# Mutating a minibinder against a bacterial DNA protection protein

Target, the bacterial DNA starvation/stationary phase protection protein: MTPNIGLRDAERQGVIAILNTLLADEYLLYTKTRNYHWNVTGLQFNDLHKFFEAQYEALDDIVDEVAERVRALGGRAAGTLEEFRKSARLGEEPGVVPAAREMLAGLLADHEALARTLRADVDTVSDKLRDVGTADFLTGLLEQHEKSAWMLRAFLG

Starting binder, 64 residues: ESAEERTRRTNALDEAMLDAFEEFLRREAGGKDEGAVARRIAAFREFLRGFREVRRERYEREEQ

This is the structural model for those sequences.
Amino acid sequence: MTPNIGLRDAERQGVIAILNTLLADEYLLYTKTRNYHWNVTGLQFNDLHKFFEAQYEALDDIVDEVAERVRALGGRAAGTLEEFRKSARLGEEPGVVPAAREMLAGLLADHEALARTLRADVDTVSDKLRDVGTADFLTGLLEQHEKSAWMLRAFLG
Amino acid sequence: ESAEERTRRTNALDEAMLDAFEEFLRREAGGKDEGAVARRIAAFREFLRGFREVRRERYEREEQ
Repeated sequence: MTPNIGLRDAERQGVIAILNTLLADEYLLYTKTRNYHWNVTGLQFNDLHKFFEAQYEALDDIVDEVAERVRALGGRAAGTLEEFRKSARLGEEPGVVPAAREMLAGLLADHEALARTLRADVDTVSDKLRDVGTADFLTGLLEQHEKSAWMLRAFLG
Repeated sequence: ESAEERTRRTNALDEAMLDAFEEFLRREAGGKDEGAVARRIAAFREFLRGFREVRRERYEREEQ
């Protein structure tokens, strides 16, 4: 059943597309953070192991929230690894386990890239697609990625 | 999941991250500069307090 919530079909489908692309990036970052949790080594192993775990649990929440919003708009949430790999804008390095400092720097760059994307998507969703509720939702995600970037930056110190 | 449950769960994740960061700083300092480490942790706690309040309010709005 198509939602009747004051958006034109083209506007609603445009928001769904933005959210599904965001979903792919969030899932890729979740997977990368989980990969680093499994594979981090060195003197600071215990600290970073715990930190990465808390980060990917927070990203797991974000993934769920984005998918649920796609569903609330009447869309199908992308839900396969192939879809995520094809749609994601963030990069991966299969088979590479960076040193801990490089892990932190790479995650920081990804959170910053998502923050830039979210800032642009807030404007598009609000101004062009007239979905102020989703723009508010994306603003909340932007703030979470800015917080995560700040903590990662602090580790790199 | 209620707004209250989301708030408790996400606050717990923030506390885990802060604990990990504190241990990282203390290990990096090698047991030195305890006052500076404490000040950095206090500054981080202050930041989280403001962020947590904004996030809690968002969860409550979404539940309504």

The site is mostly helical. The target's Phe51, Trp150, Met151, Ala154 and Phe155 form a nonpolar patch, with Lys147 nearby and acidic residues such as Asp47, Asp61, Glu65 and Asp136 on the flanks. The binder meets it with helices 1 and 2, and all mutations are in the binder. Both the structures and the effects on binding are computed, not measured.

## Candidate 1

What happens on mutating arginine 6 to glycine in helix 1, with phenylalanine 51 to alanine and arginine 61 to proline in helix 2?

Result: Predicted affinity falls far below that of the start. Binder Arg6 and Arg61 originally pair with target Glu65 and Asp136, while binder Phe51 rests on target Glu143, Gln144 and Lys147. The candidate cannot be placed reliably. Glycine and proline can destabilize helices, but no single mutation can be blamed.

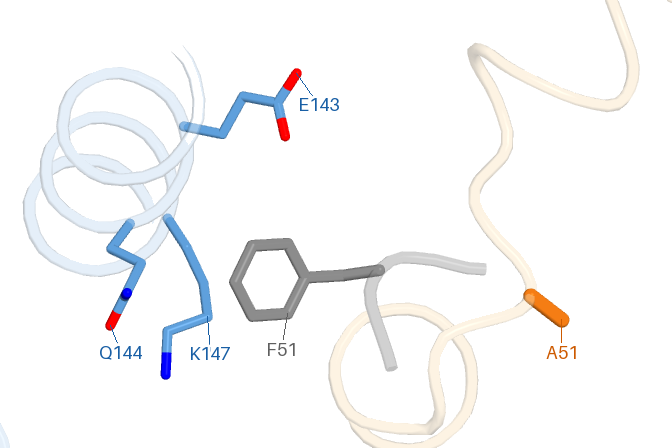
Phenylalanine 51 to alanine, overlaid on the earlier pose, with the old side chain gray, the new orange, and target Glu143, Gln144 and Lys147 blue. Here and below, any dashes link polar atoms that lie close in one sampled model; only those that persist from model to model count as bonds in the text.

## Candidate 2

How does phenylalanine 44 to leucine, in helix 2, fare?

Result: It underperforms badly in silico. The ring covers target Trp150, Met151 and Ala154. With these neighbors, leucine may fill the space poorly, though the new pose is too uncertain to tell.

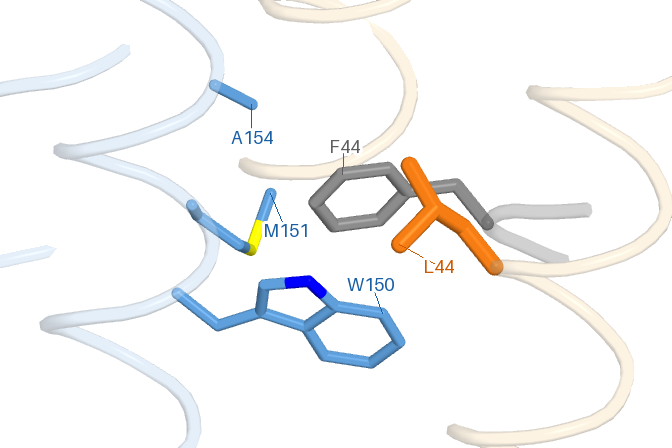
Phenylalanine 44 to leucine, with target Trp150, Met151 and Ala154.

## Candidate 3

What about binder phenylalanine 51 to histidine?

Result: The calculation disfavors it. No dependable pose emerges, but a smaller, more polar ring may lie less well against the carbon stems of target Glu143, Gln144 and Lys147.

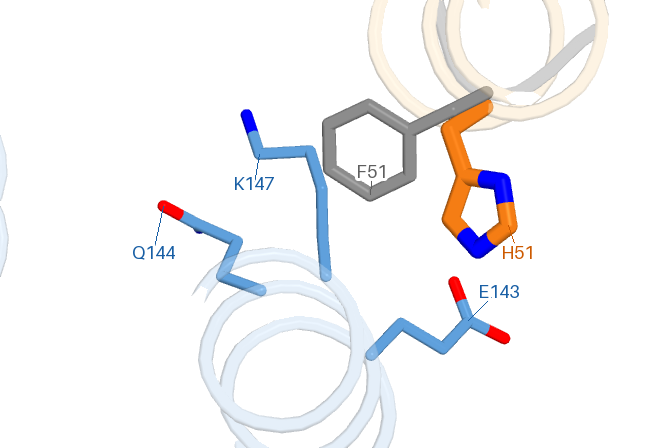
Phenylalanine 51 to histidine, beside target Glu143, Gln144 and Lys147.

## Candidate 4

What does arginine 61 to histidine do, late in helix 2?

Result: Predicted affinity is about unchanged, and the starting design stays. The salt bridge to target Asp136 disappears with nothing steady in its place, suggesting that it contributes little.

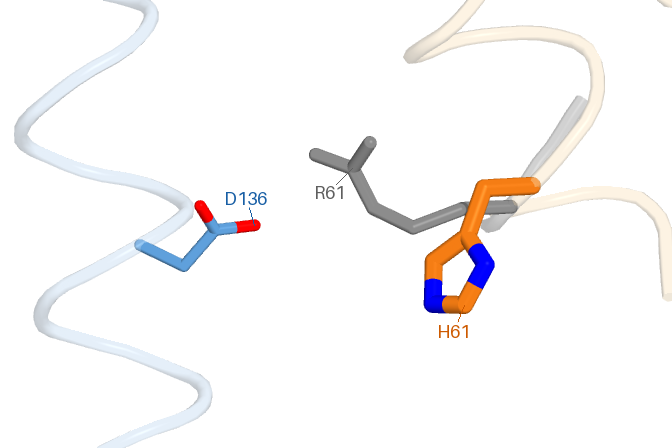
Arginine 61 to histidine, with target Asp136.

## Candidate 5

How does arginine 9 to lysine, in helix 1, compare?

Result: It comes out level in the prediction and is not kept. Lysine preserves the salt bridge to target Asp61, so either positive side chain seems adequate.

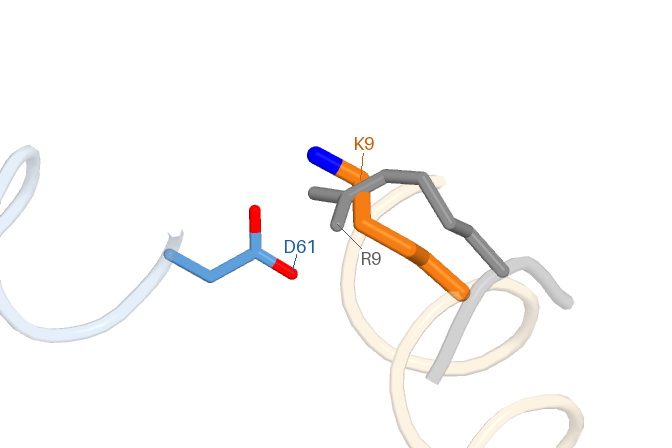
Arginine 9 to lysine, with target Asp61.

## Candidate 6

What follows from alanine 16 to arginine, in helix 1?

Result: Predicted affinity rises, making this the best design so far. Alanine only grazes target Ala54, whereas arginine lies against it and forms salt bridges with target Glu53 and Glu57. Its length and charge probably suit this acidic stretch. Elsewhere, binder Arg40 gains a hydrogen bond to the backbone of target Ala154.

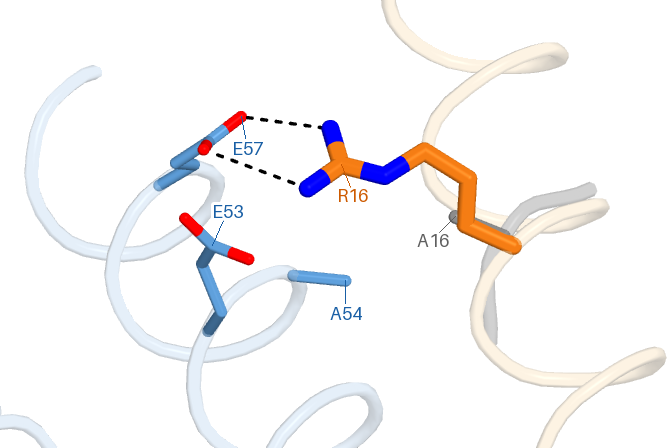
Alanine 16 to arginine, with target Glu53, Ala54 and Glu57.

## Candidate 7

With Arg16 in place, what does arginine 58 to asparagine do in helix 2?

Result: It is predicted to weaken binding greatly. Arginine lies against target Gly140, while asparagine, perhaps too short, holds no lasting contact. Binder Arg6 also loses its salt bridge to target Glu65.

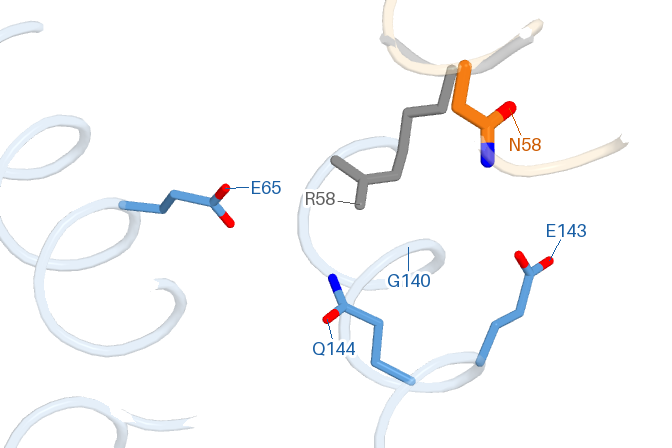
Arginine 58 to asparagine, with target Glu65, Gly140, Glu143 and Gln144.

## Candidate 8

How does phenylalanine 47 to glutamate, in helix 2, fare?

Result: It outperforms the best design so far in silico and is carried forward. Glutamate keeps the packing against target Trp150 and adds a hydrogen bond, a plausible source of the gain, since a carboxylate suits the indole NH. Binder Leu48 now touches that tryptophan too.

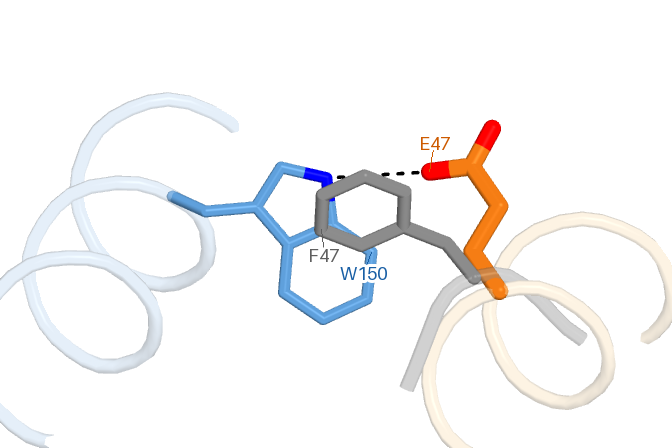
Phenylalanine 47 to glutamate, beside target Trp150.

## Candidate 9

What is the effect of phenylalanine 21 to leucine, in helix 1?

Result: The calculation has no clear preference, so Phe21 stays. Both side chains contact target Ala154 and Phe155, which suggests that an aromatic ring is optional here.

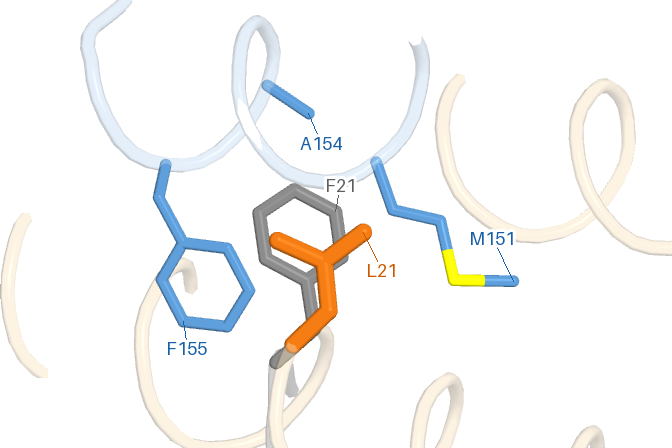
Phenylalanine 21 to leucine, with target Met151, Ala154 and Phe155.

## Candidate 10

What about aspartate 14 to glutamate, in helix 1?

Result: This candidate comes out behind in the prediction. Glutamate retains the salt bridge to target Lys147 and adds packing against it, so the contacts do not explain the loss.

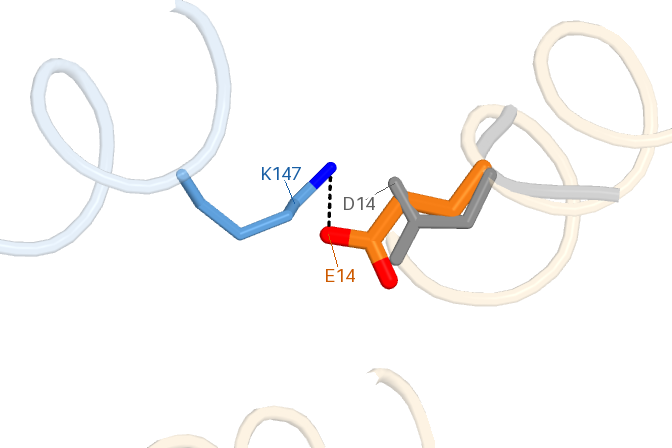
Aspartate 14 to glutamate, with target Lys147.

## Candidate 11

How does methionine 17 to glutamine, in helix 1, compare?

Result: Predicted affinity hardly moves, and Met17 remains. Glutamine still fits against target Phe51, Ala54 and Met151, and trades packing on target Gln55 for a hydrogen bond. That bond may offset the cost of burying an amide.

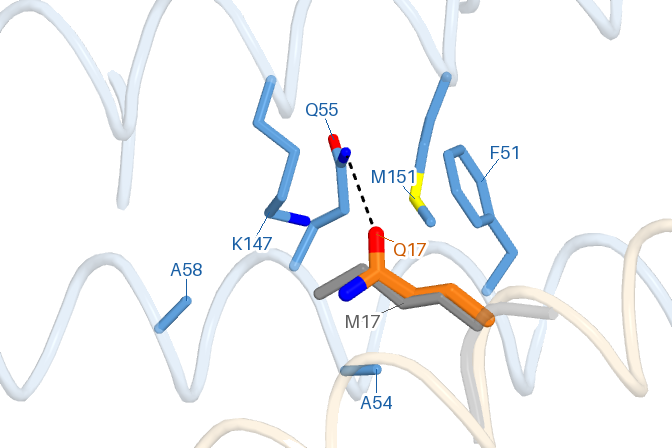
Methionine 17 to glutamine, among target Phe51, Ala54, Gln55 and Met151.

## Candidate 12

What does phenylalanine 24 to leucine do in helix 1?

Result: Predicted affinity falls. Leucine still touches target Gln44, Asp47 and Phe155, but loses target Leu48 and the backbone hydrogen bond to Gln44. Binder Arg27 also leaves Gln44, although binder Glu28 gains a hydrogen bond there. The larger ring probably fills this corner better.

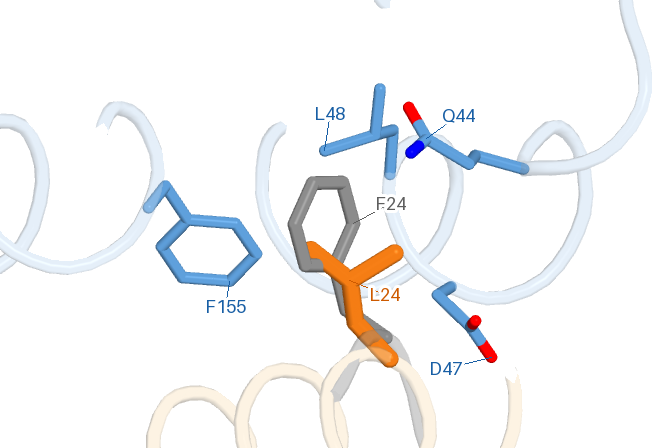
Phenylalanine 24 to leucine, with target Gln44, Asp47, Leu48 and Phe155.

## Candidate 13

What follows from arginine 58 to threonine?

Result: The calculation strongly disfavors it. In the best design so far, arginine forms salt bridges with target Asp136 and Glu143, hydrogen-bonds to the Asp136 backbone and covers Gly140. Threonine keeps none of this, presumably lacking both reach and charge.

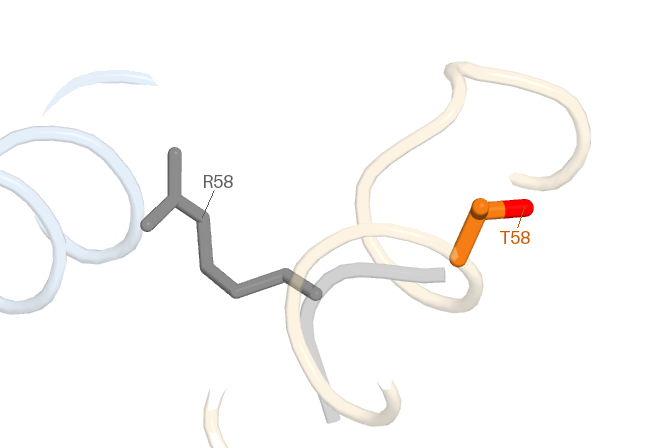
Arginine 58 to threonine, with the old binder overlaid on the new pose and no target residue near enough to draw.

## Candidate 14

How do glutamate 23 to tyrosine in helix 1, phenylalanine 24 to leucine and arginine 61 to asparagine fare together?

Result: They come out far behind in the prediction. Tyr23 removes a like charge near target Asp47 but gives up a salt bridge to target Lys50. Leu24 loses target Leu48 and the backbone hydrogen bonds, and Asn61 loses target Asp136. Leu24 underperforms alone and probably contributes, but the other shares cannot be separated.

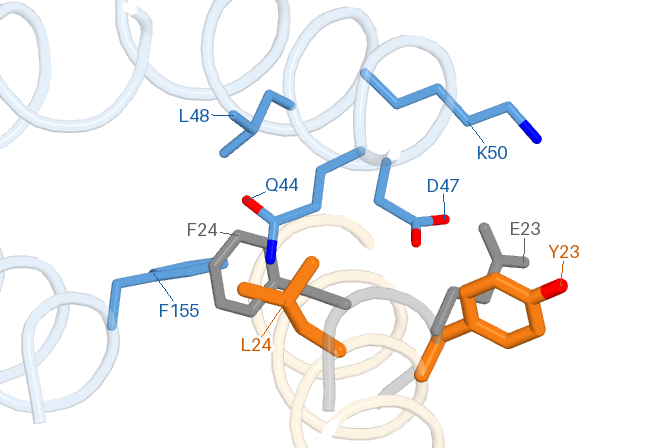
Phenylalanine 24 to leucine and glutamate 23 to tyrosine, with target Gln44, Asp47, Leu48, Lys50 and Phe155.

## Candidate 15

What about phenylalanine 21 to methionine?

Result: It performs about equally in silico and is set aside. Methionine keeps target Ala154 and Phe155 and reaches Met151, as binder Leu18 and Leu48 now do. Binder Phe44 loses Met151, so packing may simply be redistributed.

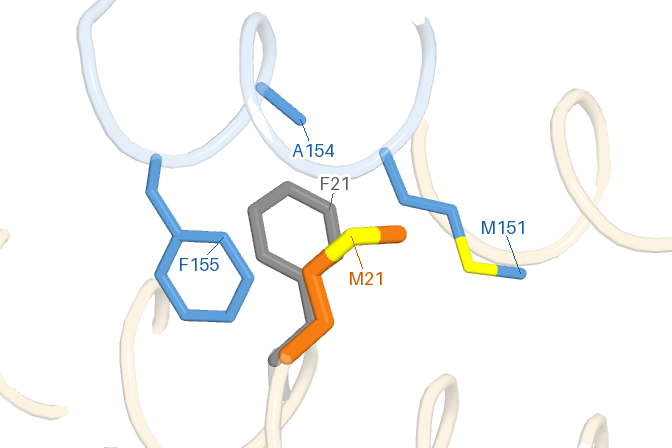
Phenylalanine 21 to methionine, with target Met151, Ala154 and Phe155.

## Candidate 16

What is the effect of glutamate 23 to glycine?

Result: The mutation is predicted to strengthen binding and is kept. Glycine forfeits the salt bridge to target Lys50 and scarcely meets target Asp47, while binder Phe24 gains contact with target Leu104. Relief of repulsion from Asp47 may outweigh the losses. Tyrosine also removes the charge, but its companion mutations could mask any benefit.

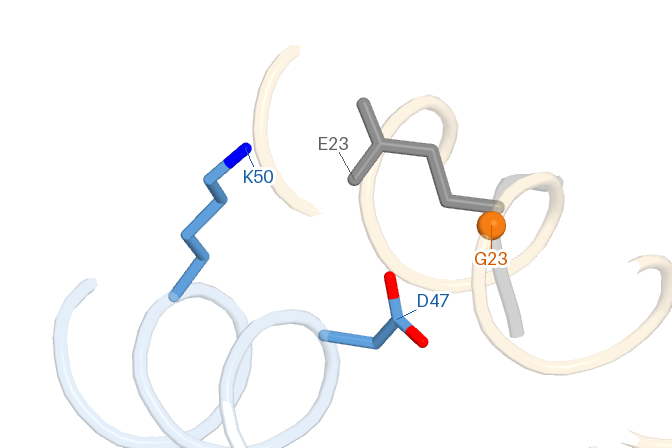
Glutamate 23 to glycine, with target Asp47 and Lys50.

## Candidate 17

What happens on combining leucine 18 to methionine in helix 1, phenylalanine 21 to leucine and phenylalanine 44 to leucine?

Result: The combination comes out ahead in the prediction, and all three are carried forward. Met18 reaches target Trp150, where Leu18 has no stable target contact. Leu21 keeps target Ala154 and Phe155, and Leu44 keeps Trp150 and Ala154 but loses Met151. Leu44 alone is strongly disfavored in the starting design, so its effect apparently depends on the surrounding sequence. No single mutation can take the credit.

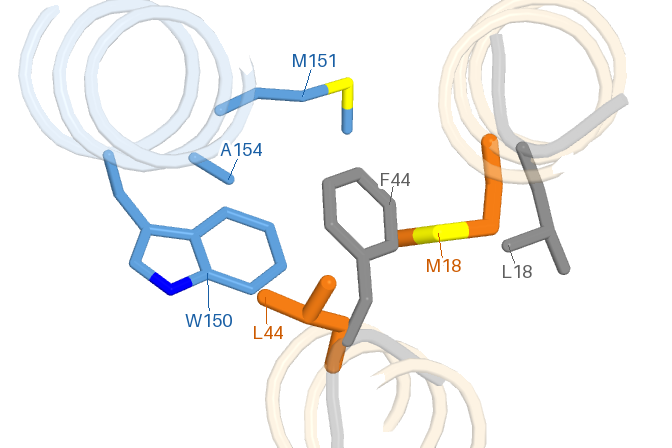
Phenylalanine 44 to leucine and leucine 18 to methionine, with target Trp150, Met151 and Ala154.

## Candidate 18

How does arginine 58 to tyrosine compare?

Result: It underperforms in silico. Tyrosine touches target Asp136 but loses the salt bridges, the backbone hydrogen bond and the contact with target Gly140. Bulk seems an incomplete substitute for a long, positive side chain.

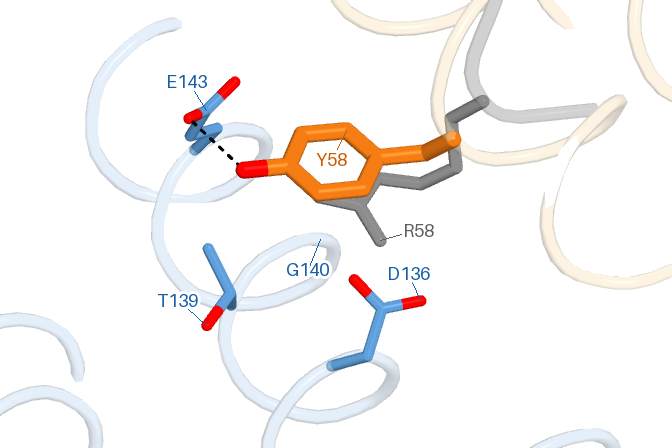
Arginine 58 to tyrosine, with target Asp136, Thr139, Gly140 and Glu143.

## What the target wants

Candidate 17 is the best overall, far ahead of the start in the prediction. It carries Arg16, Met18, Leu21, Gly23, Leu44 and Glu47.

Final binder: ESAEERTRRTNALDERMMDALEGFLRREAGGKDEGAVARRIAALREELRGFREVRRERYEREEQ

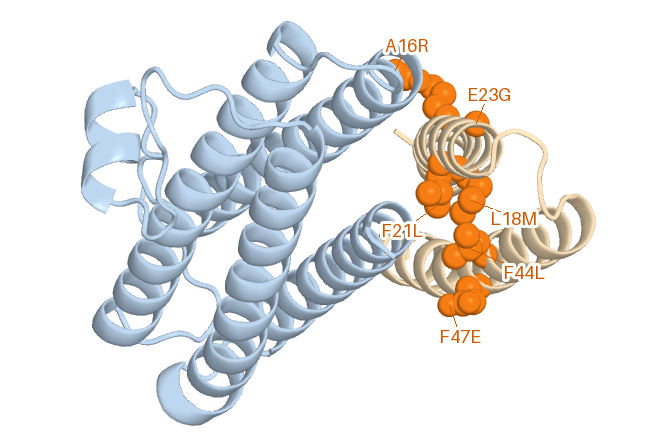
The final complex, with the target pale blue, the binder pale orange and side chains that differ from the start as orange spheres.

The predictions favor a largely nonpolar center, with binder positions 17, 18, 21, 24 and 44 covering the patch around target Phe51, Trp150 and Phe155. Phenylalanine is preferred over the alternatives tried at binder positions 24 and 51. Position 21 accepts leucine or methionine, 17 tolerates glutamine, and 47 does better with glutamate, which can hydrogen-bond to target Trp150.

On the acidic flanks, the calculation favors long, positive side chains: Arg58 for target Asp136 and Glu143, and Arg16 for target Glu53 and Glu57. Binder position 9 also accepts lysine, and 61 histidine. The predictions argue against replacing Arg58, lengthening Asp14, putting an acid at position 23 beside target Asp47, or shrinking Phe44 in an otherwise unchanged starting design.